The binder covers a largely nonpolar patch on methylated-DNA--[protein]-cysteine S-methyltransferase, formed by one face of a helix near the N terminus and by loops bearing proline, isoleucine and valine. It is a nanobody (VHH), numbered sequentially along its chain rather than by an antibody scheme. All structures and binding outcomes here are computed, and none comes from an experiment.

Target sequence: MNNLRNKVLKLTSGIPKGNITTYKILAEKLGTKAYRAVGTALKNNPTPIIIPCHRVVKSNGELGEFSSKVYKKEDLLREEGIEIKNNRIVDFKEKLYRF

Starting binder: EVQLVESGGGVVQPGGSLRLSCAASGFTFSDHLMSWVRQAPGKGPEWVSSIMDDGEFTLYADSVKGRFTISRDNSKNTLYLQMNSLRPEDTALYYCARDFKQLLRLLRGYSSQGTLVTVSS

Modelled complex:
């Protein structure tokens, strides 16, 4: 029933700790240009942290939205060894994960 | 009132199997993601598995993949965990959780009754 949501969440569950990917890379891996629908699937992630939607950022390196009210996206990323400056991933290309 | 009652734990030899149940009442079971969490003696809580509301998407911790199967029967308001090829390190108190909020509370150390699984030769 929620085929795109489940596909997005399954791919997101495979992003390693200490890496990030982008909404665009996720959409391209799924063979879609529905970037907004991918973002919505991540925003509606029913298990933040377990499915690490905090590891998905914008193509320009900006953090983007996050689904948890309890945790800040930058705090989770920093705990994983990812530096953030001015709401952007430091060393973005080095941290980038491609499926 | 929302209730989750775990059952099916027991003592079993390594390599054995058990099936845990979680009976739900007081809410529309079919609307909610469900999870299993366990806590081994002297260790912190560990997420084990989750299943989406429609049963079509399941997630497992690496430590249990290929051995455990989460399932649900929405007509019976019951969540299951089939545990095969059990190992001594699977010995733990097992809890079920509704949605992310209860899962997070268990992972932060809030406990409930649970059901005890002991794997011992």

Each mutant carries replacements in the binder and is compared with the baseline, the best design so far. Replacements are kept only when a mutant becomes the new baseline.

What does L33A + T58P do to the starting design?

Prediction: It comes out behind. Binder Leu33 rests against target Pro46 and Thr47, while binder Thr58 has no lasting contact. The mutant cannot be placed reliably on the target, so the cause is uncertain: alanine may be too short, or proline may distort the backbone.

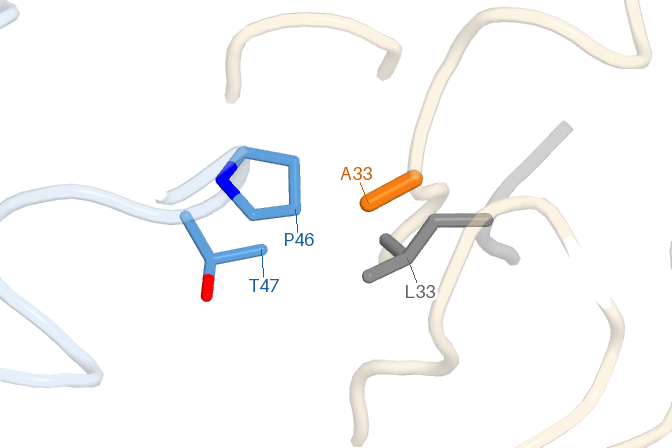
L33A beside target Pro46 and Thr47, with the old side chain gray, the new one orange and target residues blue. Here and below, any dashes link polar atoms that lie close in one sampled model; a bond that most other predictions lack is treated as absent in the text.

How does L59V + F100Y fare?

Prediction: The calculation disfavors it. In the baseline, Leu59 meets target Ile51, and Phe100 lies against target Thr47 and Pro48. Shortening one side chain and adding a hydroxyl to the other might spoil this packing, though no dependable model shows how.

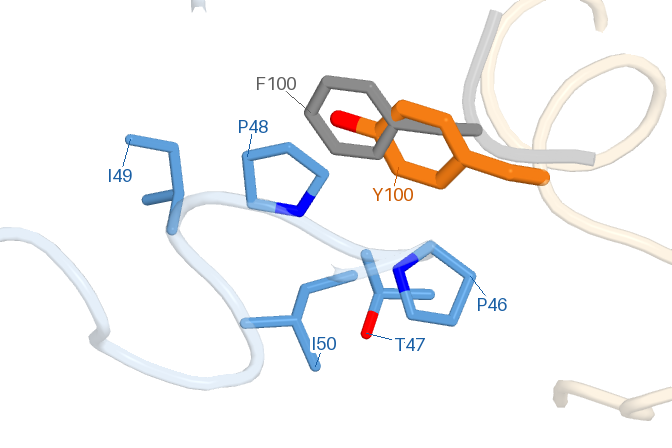
F100Y with the target loop from Pro46 to Ile50.

What follows from D53E + L103W?

Prediction: The pair is predicted to weaken binding. Binder Asp53 only grazes target Arg5, as binder Leu103 does target Ile50. Both replacements add bulk, but the mutant's position is uncertain, and these faint contacts do not explain the loss.

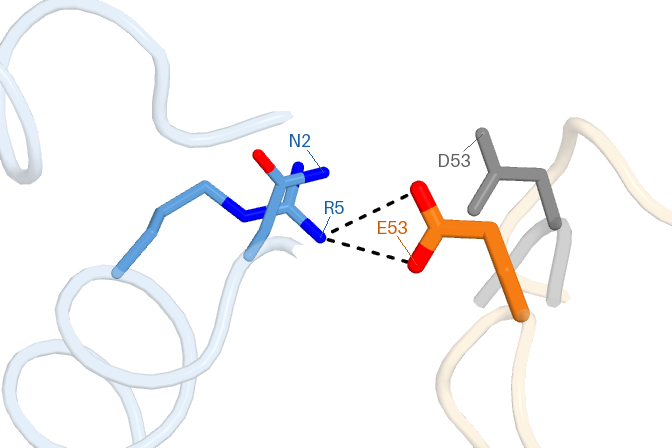
D53E near target Asn2 and Arg5.

Does L33F + R108K make a difference?

Prediction: It comes out about level, and the baseline stays. Binder Phe33 meets target Pro46 and Thr47 just as leucine does. Lys108 gives up arginine's glancing contact with target Val70 and Tyr71, and binder Phe100 loses target Thr47. The larger ring finds no new partners here.

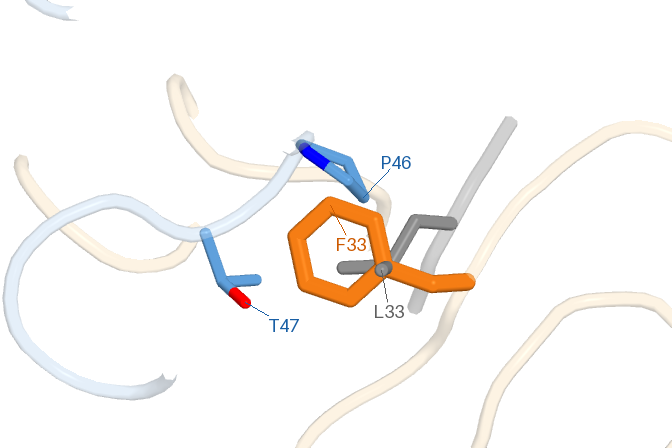
L33F next to target Pro46 and Thr47.

What happens with M52Y + F100Y?

Prediction: These replacements are predicted to destabilize the complex. Binder Met52 sits on target Pro46, and binder Phe100 on target Thr47 and Pro48. Burying tyrosine hydroxyls without partners could be costly, although no clear binding arrangement emerges to confirm it.

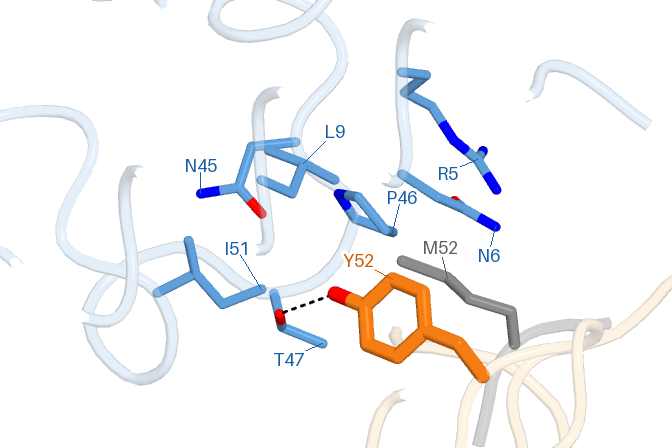
M52Y among target residues including Asn6, Leu9, Pro46 and Ile51.

Where does M52Q + R108M stand?

Prediction: It falls far behind, with no trustworthy placement. Glutamine puts a polar amide where methionine covers target Pro46, while position 108 loses a charge at the fringe of target Val70 and Tyr71. Lost nonpolar packing is plausible, but either replacement could be responsible.

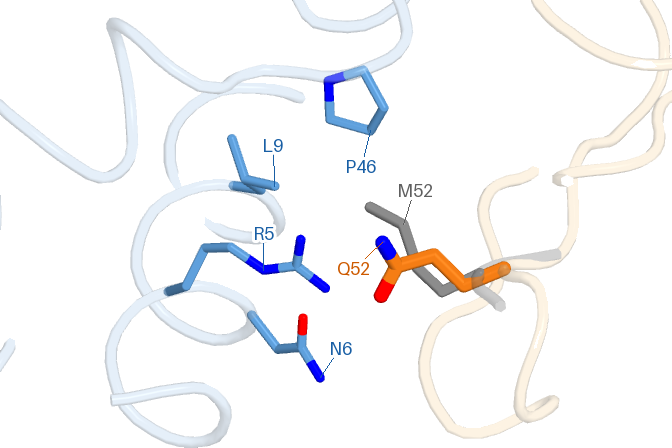
M52Q with target Arg5, Asn6, Leu9 and Pro46.

And M52Q + F57L?

Prediction: This mutant is disfavored by the calculation. Besides changing the contact with target Pro46, it removes the ring that lies across target Leu9 and Lys10. Its bound geometry is unresolved, but both helix and loop may be less well covered.

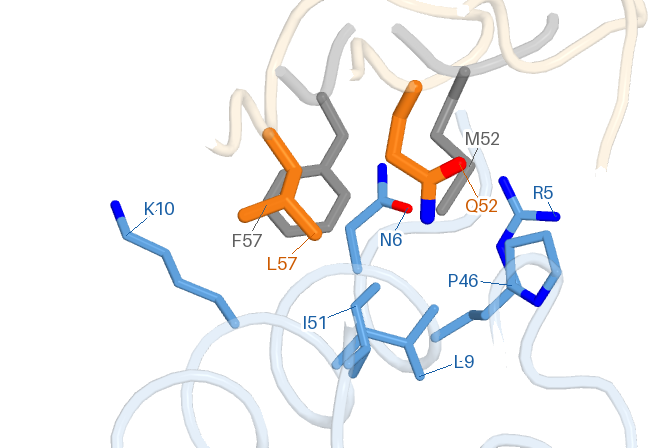
F57L and M52Q near target Leu9, Lys10 and Pro46.

What is the effect of L33P + R108K?

Prediction: Binding is predicted to weaken, and no reliable complex emerges. Since R108K also appears in a level mutant, suspicion falls on proline, which restricts the backbone and may not reach target Pro46 and Thr47 as leucine does.

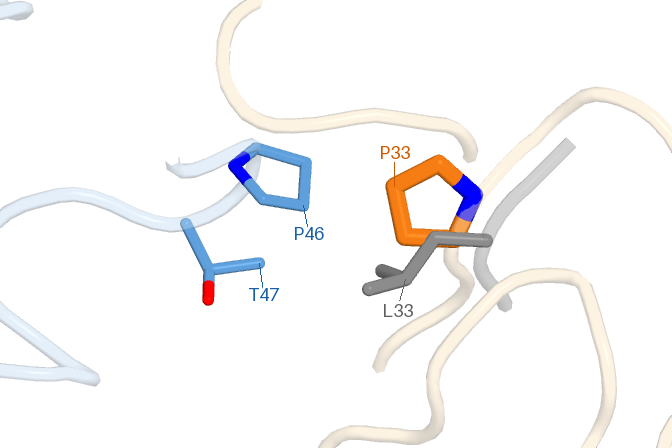
L33P beside target Pro46 and Thr47.

How does F57P + L104I compare?

Prediction: It roughly ties with the baseline and is not kept. Binder Pro57 retains target Lys10 but loses Leu9, and binder Ile104 lacks leucine's contact with target Val70. The nanobody also sits differently, so the tie need not mean that those contacts are dispensable.

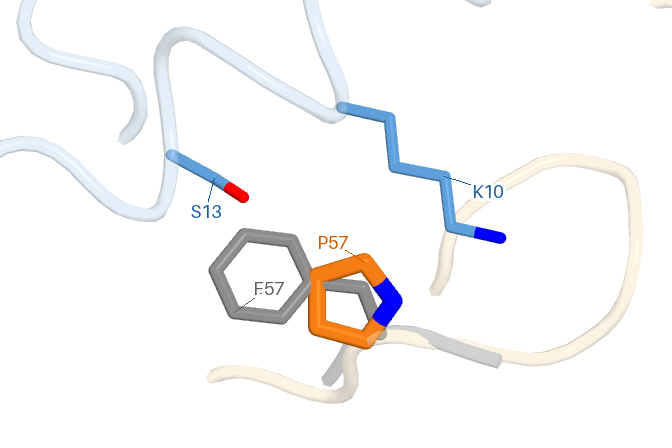
F57P near target Lys10 and Ser13, with the old binder laid onto the new pose.

What about L33A + E56H?

Prediction: It comes out behind, without a settled position on the target. Alanine again trims the side chain that meets target Pro46 and Thr47, whereas binder Glu56 only brushes target Asn6. Both losses with L33A suggest that size matters there, though neither isolates it.

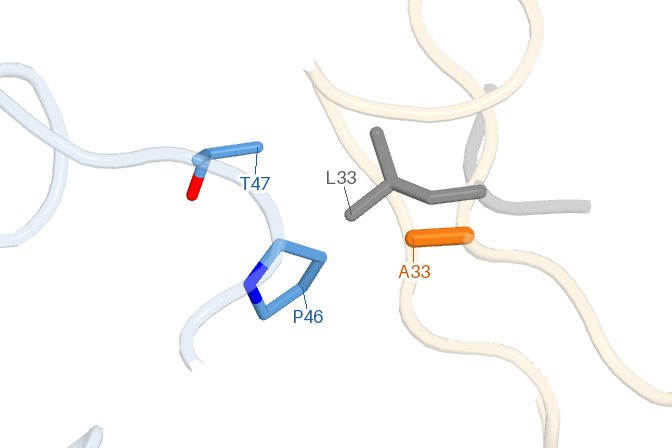
L33A with target Pro46 and Thr47.

How does the complex respond to D53N + F57Y?

Prediction: It is predicted to be strongly destabilized. Asparagine removes a negative charge near target Arg5, and tyrosine adds a hydroxyl to the ring covering target Leu9 and Lys10. Either could hurt, but the mutant's modelled contacts are too uncertain to say.

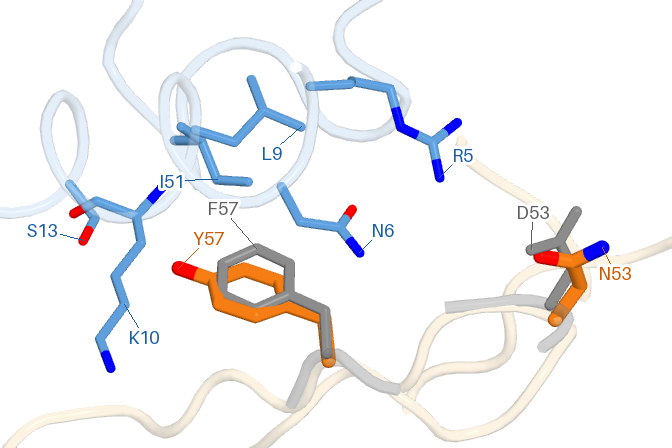
F57Y and D53N along target Arg5, Asn6, Leu9 and Lys10.

What comes of L33K + F100N?

Prediction: The calculation heavily disfavors it and finds no convincing fit. The hydrophobic side chains covering target Pro46, Thr47 and Pro48 become charged or polar. Such groups probably gain too little on this loop to repay shedding their water.

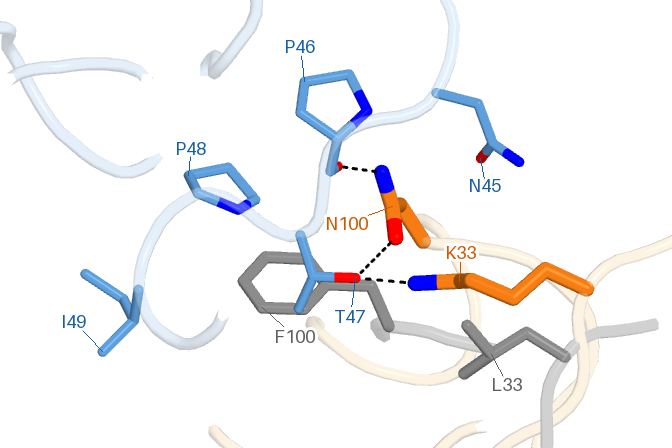
F100N and L33K by the target loop from Asn45 to Ile49.

What happens with F57A + L104E?

Prediction: The pair is predicted to weaken binding. Alanine removes the ring from target Leu9 and Lys10, and glutamate brings a charge where leucine meets target Val70. Both plausibly cost hydrophobic contact, although the mutant's placement is doubtful.

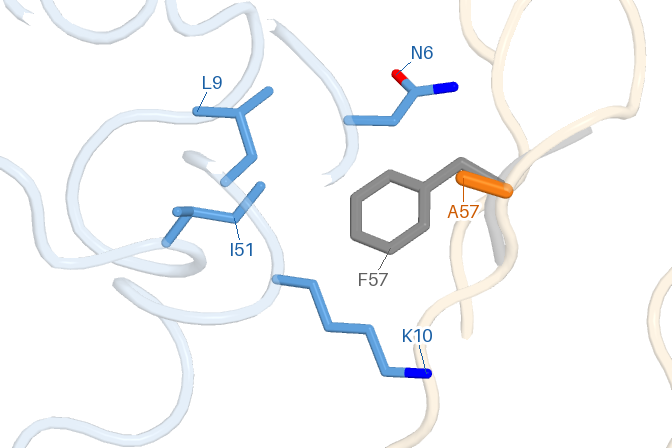
F57A near target Leu9 and Lys10, with the mutant laid onto the earlier design's pose.

How does L33F + S50L fare?

Prediction: It comes out far ahead and becomes the baseline. Binder Phe33 keeps target Pro46 and Thr47 and now also reaches Arg5, Asn6, Leu9 and Ile51, spanning helix and loop. Binder Leu50 contacts target Thr47, where serine has no steady partner. Binder Met52 shifts from target Pro46 to Asn6, Leu9 and Lys10, while binder Phe57 loses target Leu9 and binder Leu59 loses target Ile51.

Because L33F brings no gain alongside R108K, leucine may help seat the ring. S50L is never tried alone, however, so the credit belongs to the pair.

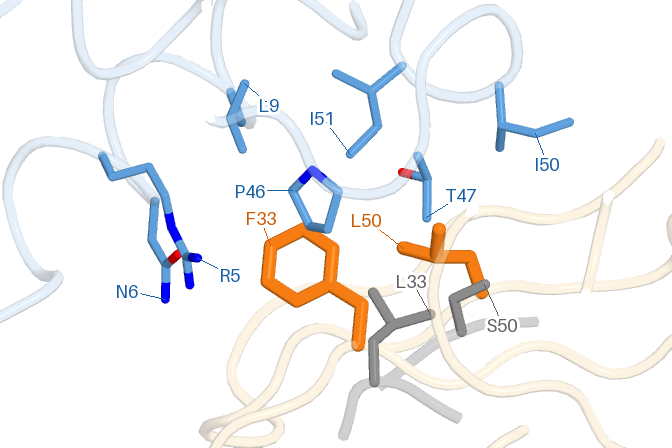
L33F and S50L with target Arg5, Asn6, Leu9, Pro46, Thr47, Ile50 and Ile51.

What does F33D + F100L do to this baseline?

Prediction: It is predicted to weaken binding greatly. Binder Asp33 forms a salt bridge with target Arg5, but of the ring's broad packing only target Pro46 remains. Binder Phe100 has a backbone hydrogen bond to target Pro46 and lies against Thr47, Pro48 and Tyr71, whereas leucine merely skims Pro46 and Pro48. The new charge pair apparently cannot repay these losses.

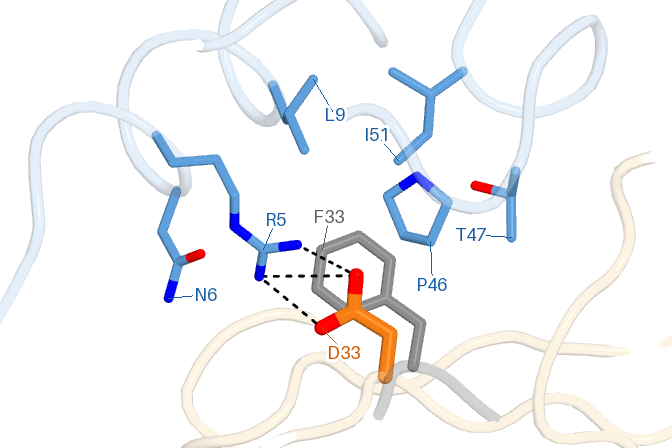
F33D among target residues including Arg5, Leu9 and Pro46.

Where does F33A + L50S stand?

Prediction: It lands far behind. Binder Ala33 reaches only target Pro46, and Ser50 hardly meets target Thr47. Binder Met52, Phe57 and Leu59 return to their starting contacts, and binder Asp53 loses a hydrogen bond to target Asn6. This reversal suggests that the two larger side chains support the rearranged interface.

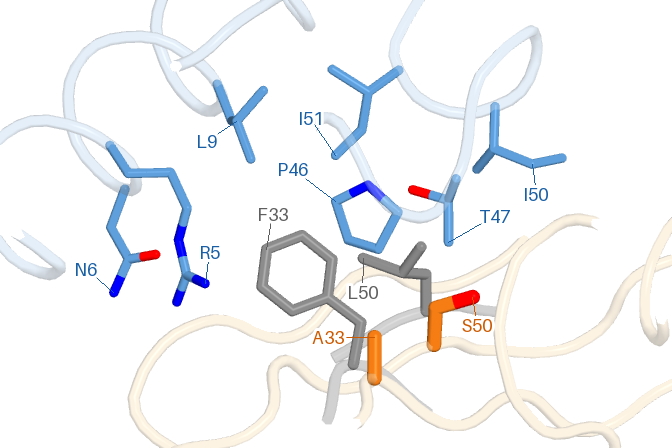
F33A and L50S near target Leu9, Pro46, Thr47 and Ile51.

What follows from M52F + D54V?

Prediction: The calculation favors it, making it the baseline, with Phe33 and Leu50 retained. Binder Phe52 keeps methionine's contacts with target Asn6, Leu9 and Lys10 and adds Ile51. Val54 gives up aspartate's hydrogen bond to target Asn6, but binder Glu56 forms one instead. Binder Phe100 loses its backbone bond to target Pro46. A ring filling the space between helix and loop may explain the gain, though the replacements are not tested separately.

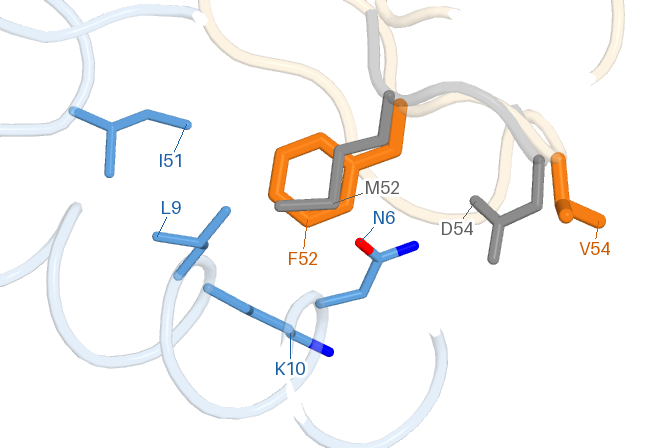
M52F and D54V with target Asn6, Leu9, Lys10 and Ile51.

What is the effect of F33V + F100A?

Prediction: It is predicted to destabilize the complex severely. Binder Val33 holds only target Pro46, losing the helix and Ile51. Binder Ala100 touches target Pro46 and Pro48 and restores the backbone hydrogen bond, but misses Tyr71. Binder Asp53 also loses its bond to target Asn6, and binder Leu59 its contact with target Ser13. Small nonpolar groups seem unable to stand in for both rings.

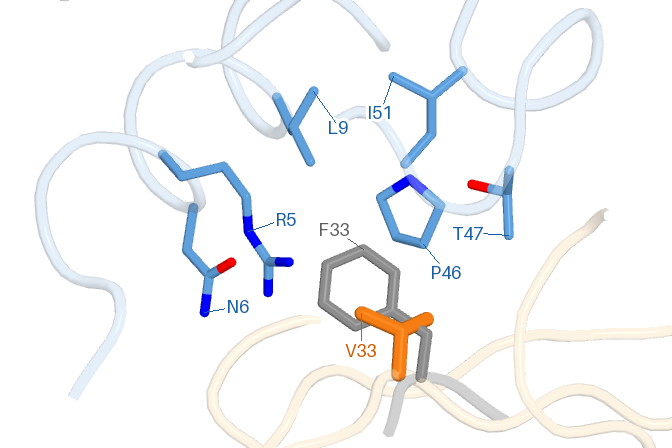
F33V among target residues including Arg5, Leu9, Pro46 and Ile51.

How does E56N + F57W compare?

Prediction: It comes out behind. Binder Asn56 lacks glutamate's hydrogen bond to target Asn6. Trp57 stays on target Lys10 and trades packing against Ser13 for a hydrogen bond, while binder Leu50 loses target Ile51. The new bond appears not to offset what is lost.

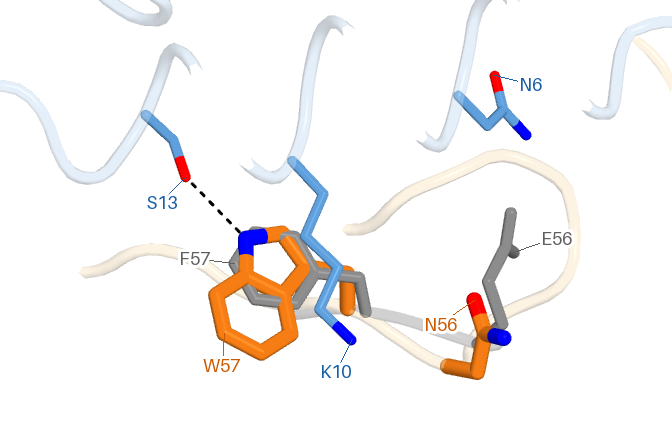
F57W and E56N beside target Asn6, Lys10 and Ser13.

The best design overall carries L33F + S50L + M52F + D54V. It comes out far ahead of the start in the prediction, with a confidently modelled interface.

Final binder: EVQLVESGGGVVQPGGSLRLSCAASGFTFSDHFMSWVRQAPGKGPEWVSLIFDVGEFTLYADSVKGRFTISRDNSKNTLYLQMNSLRPEDTALYYCARDFKQLLRLLRGYSSQGTLVTVSS

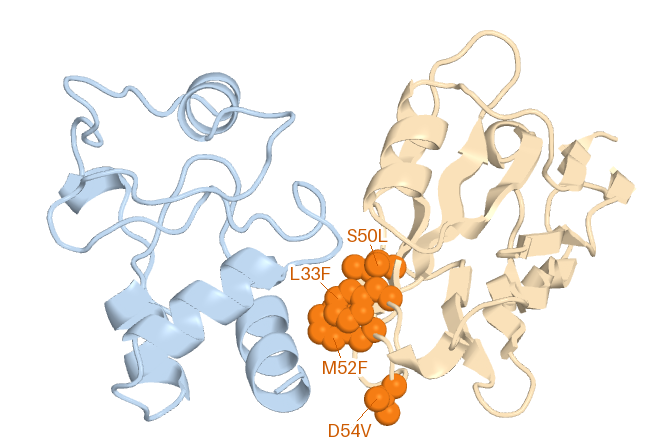
The whole final complex, with the target pale blue, the binder pale orange and side chains that differ from the start as orange spheres.

Against this target, the predictions favor large hydrophobic side chains that span the helix and the neighboring loop. Binder Phe33 and Phe52 together cover target Arg5, Asn6, Leu9, Lys10, Pro46 and Ile51. Binder Leu50 supports them against target Ile50 and Ile51, with binder Trp47 also on Ile50. Around this center, binder Phe100 and Leu104 cover target Pro48, Val70 and Tyr71, while binder Phe57 and Leu59 cover target Lys10 and Ser13.

The favored polar contacts lie along the helix, where binder Asp53 forms a salt bridge with target Arg5, and both Asp53 and Glu56 hydrogen-bond to target Asn6.

The calculations disfavor mutants with small, charged or proline residues at binder position 33, glutamine or tyrosine at 52, or any tested substitute for Phe100. Since every replacement comes paired with another, these preferences are inferences. Taken together, they favor keeping broad nonpolar packing over trading it for a single salt bridge or hydrogen bond.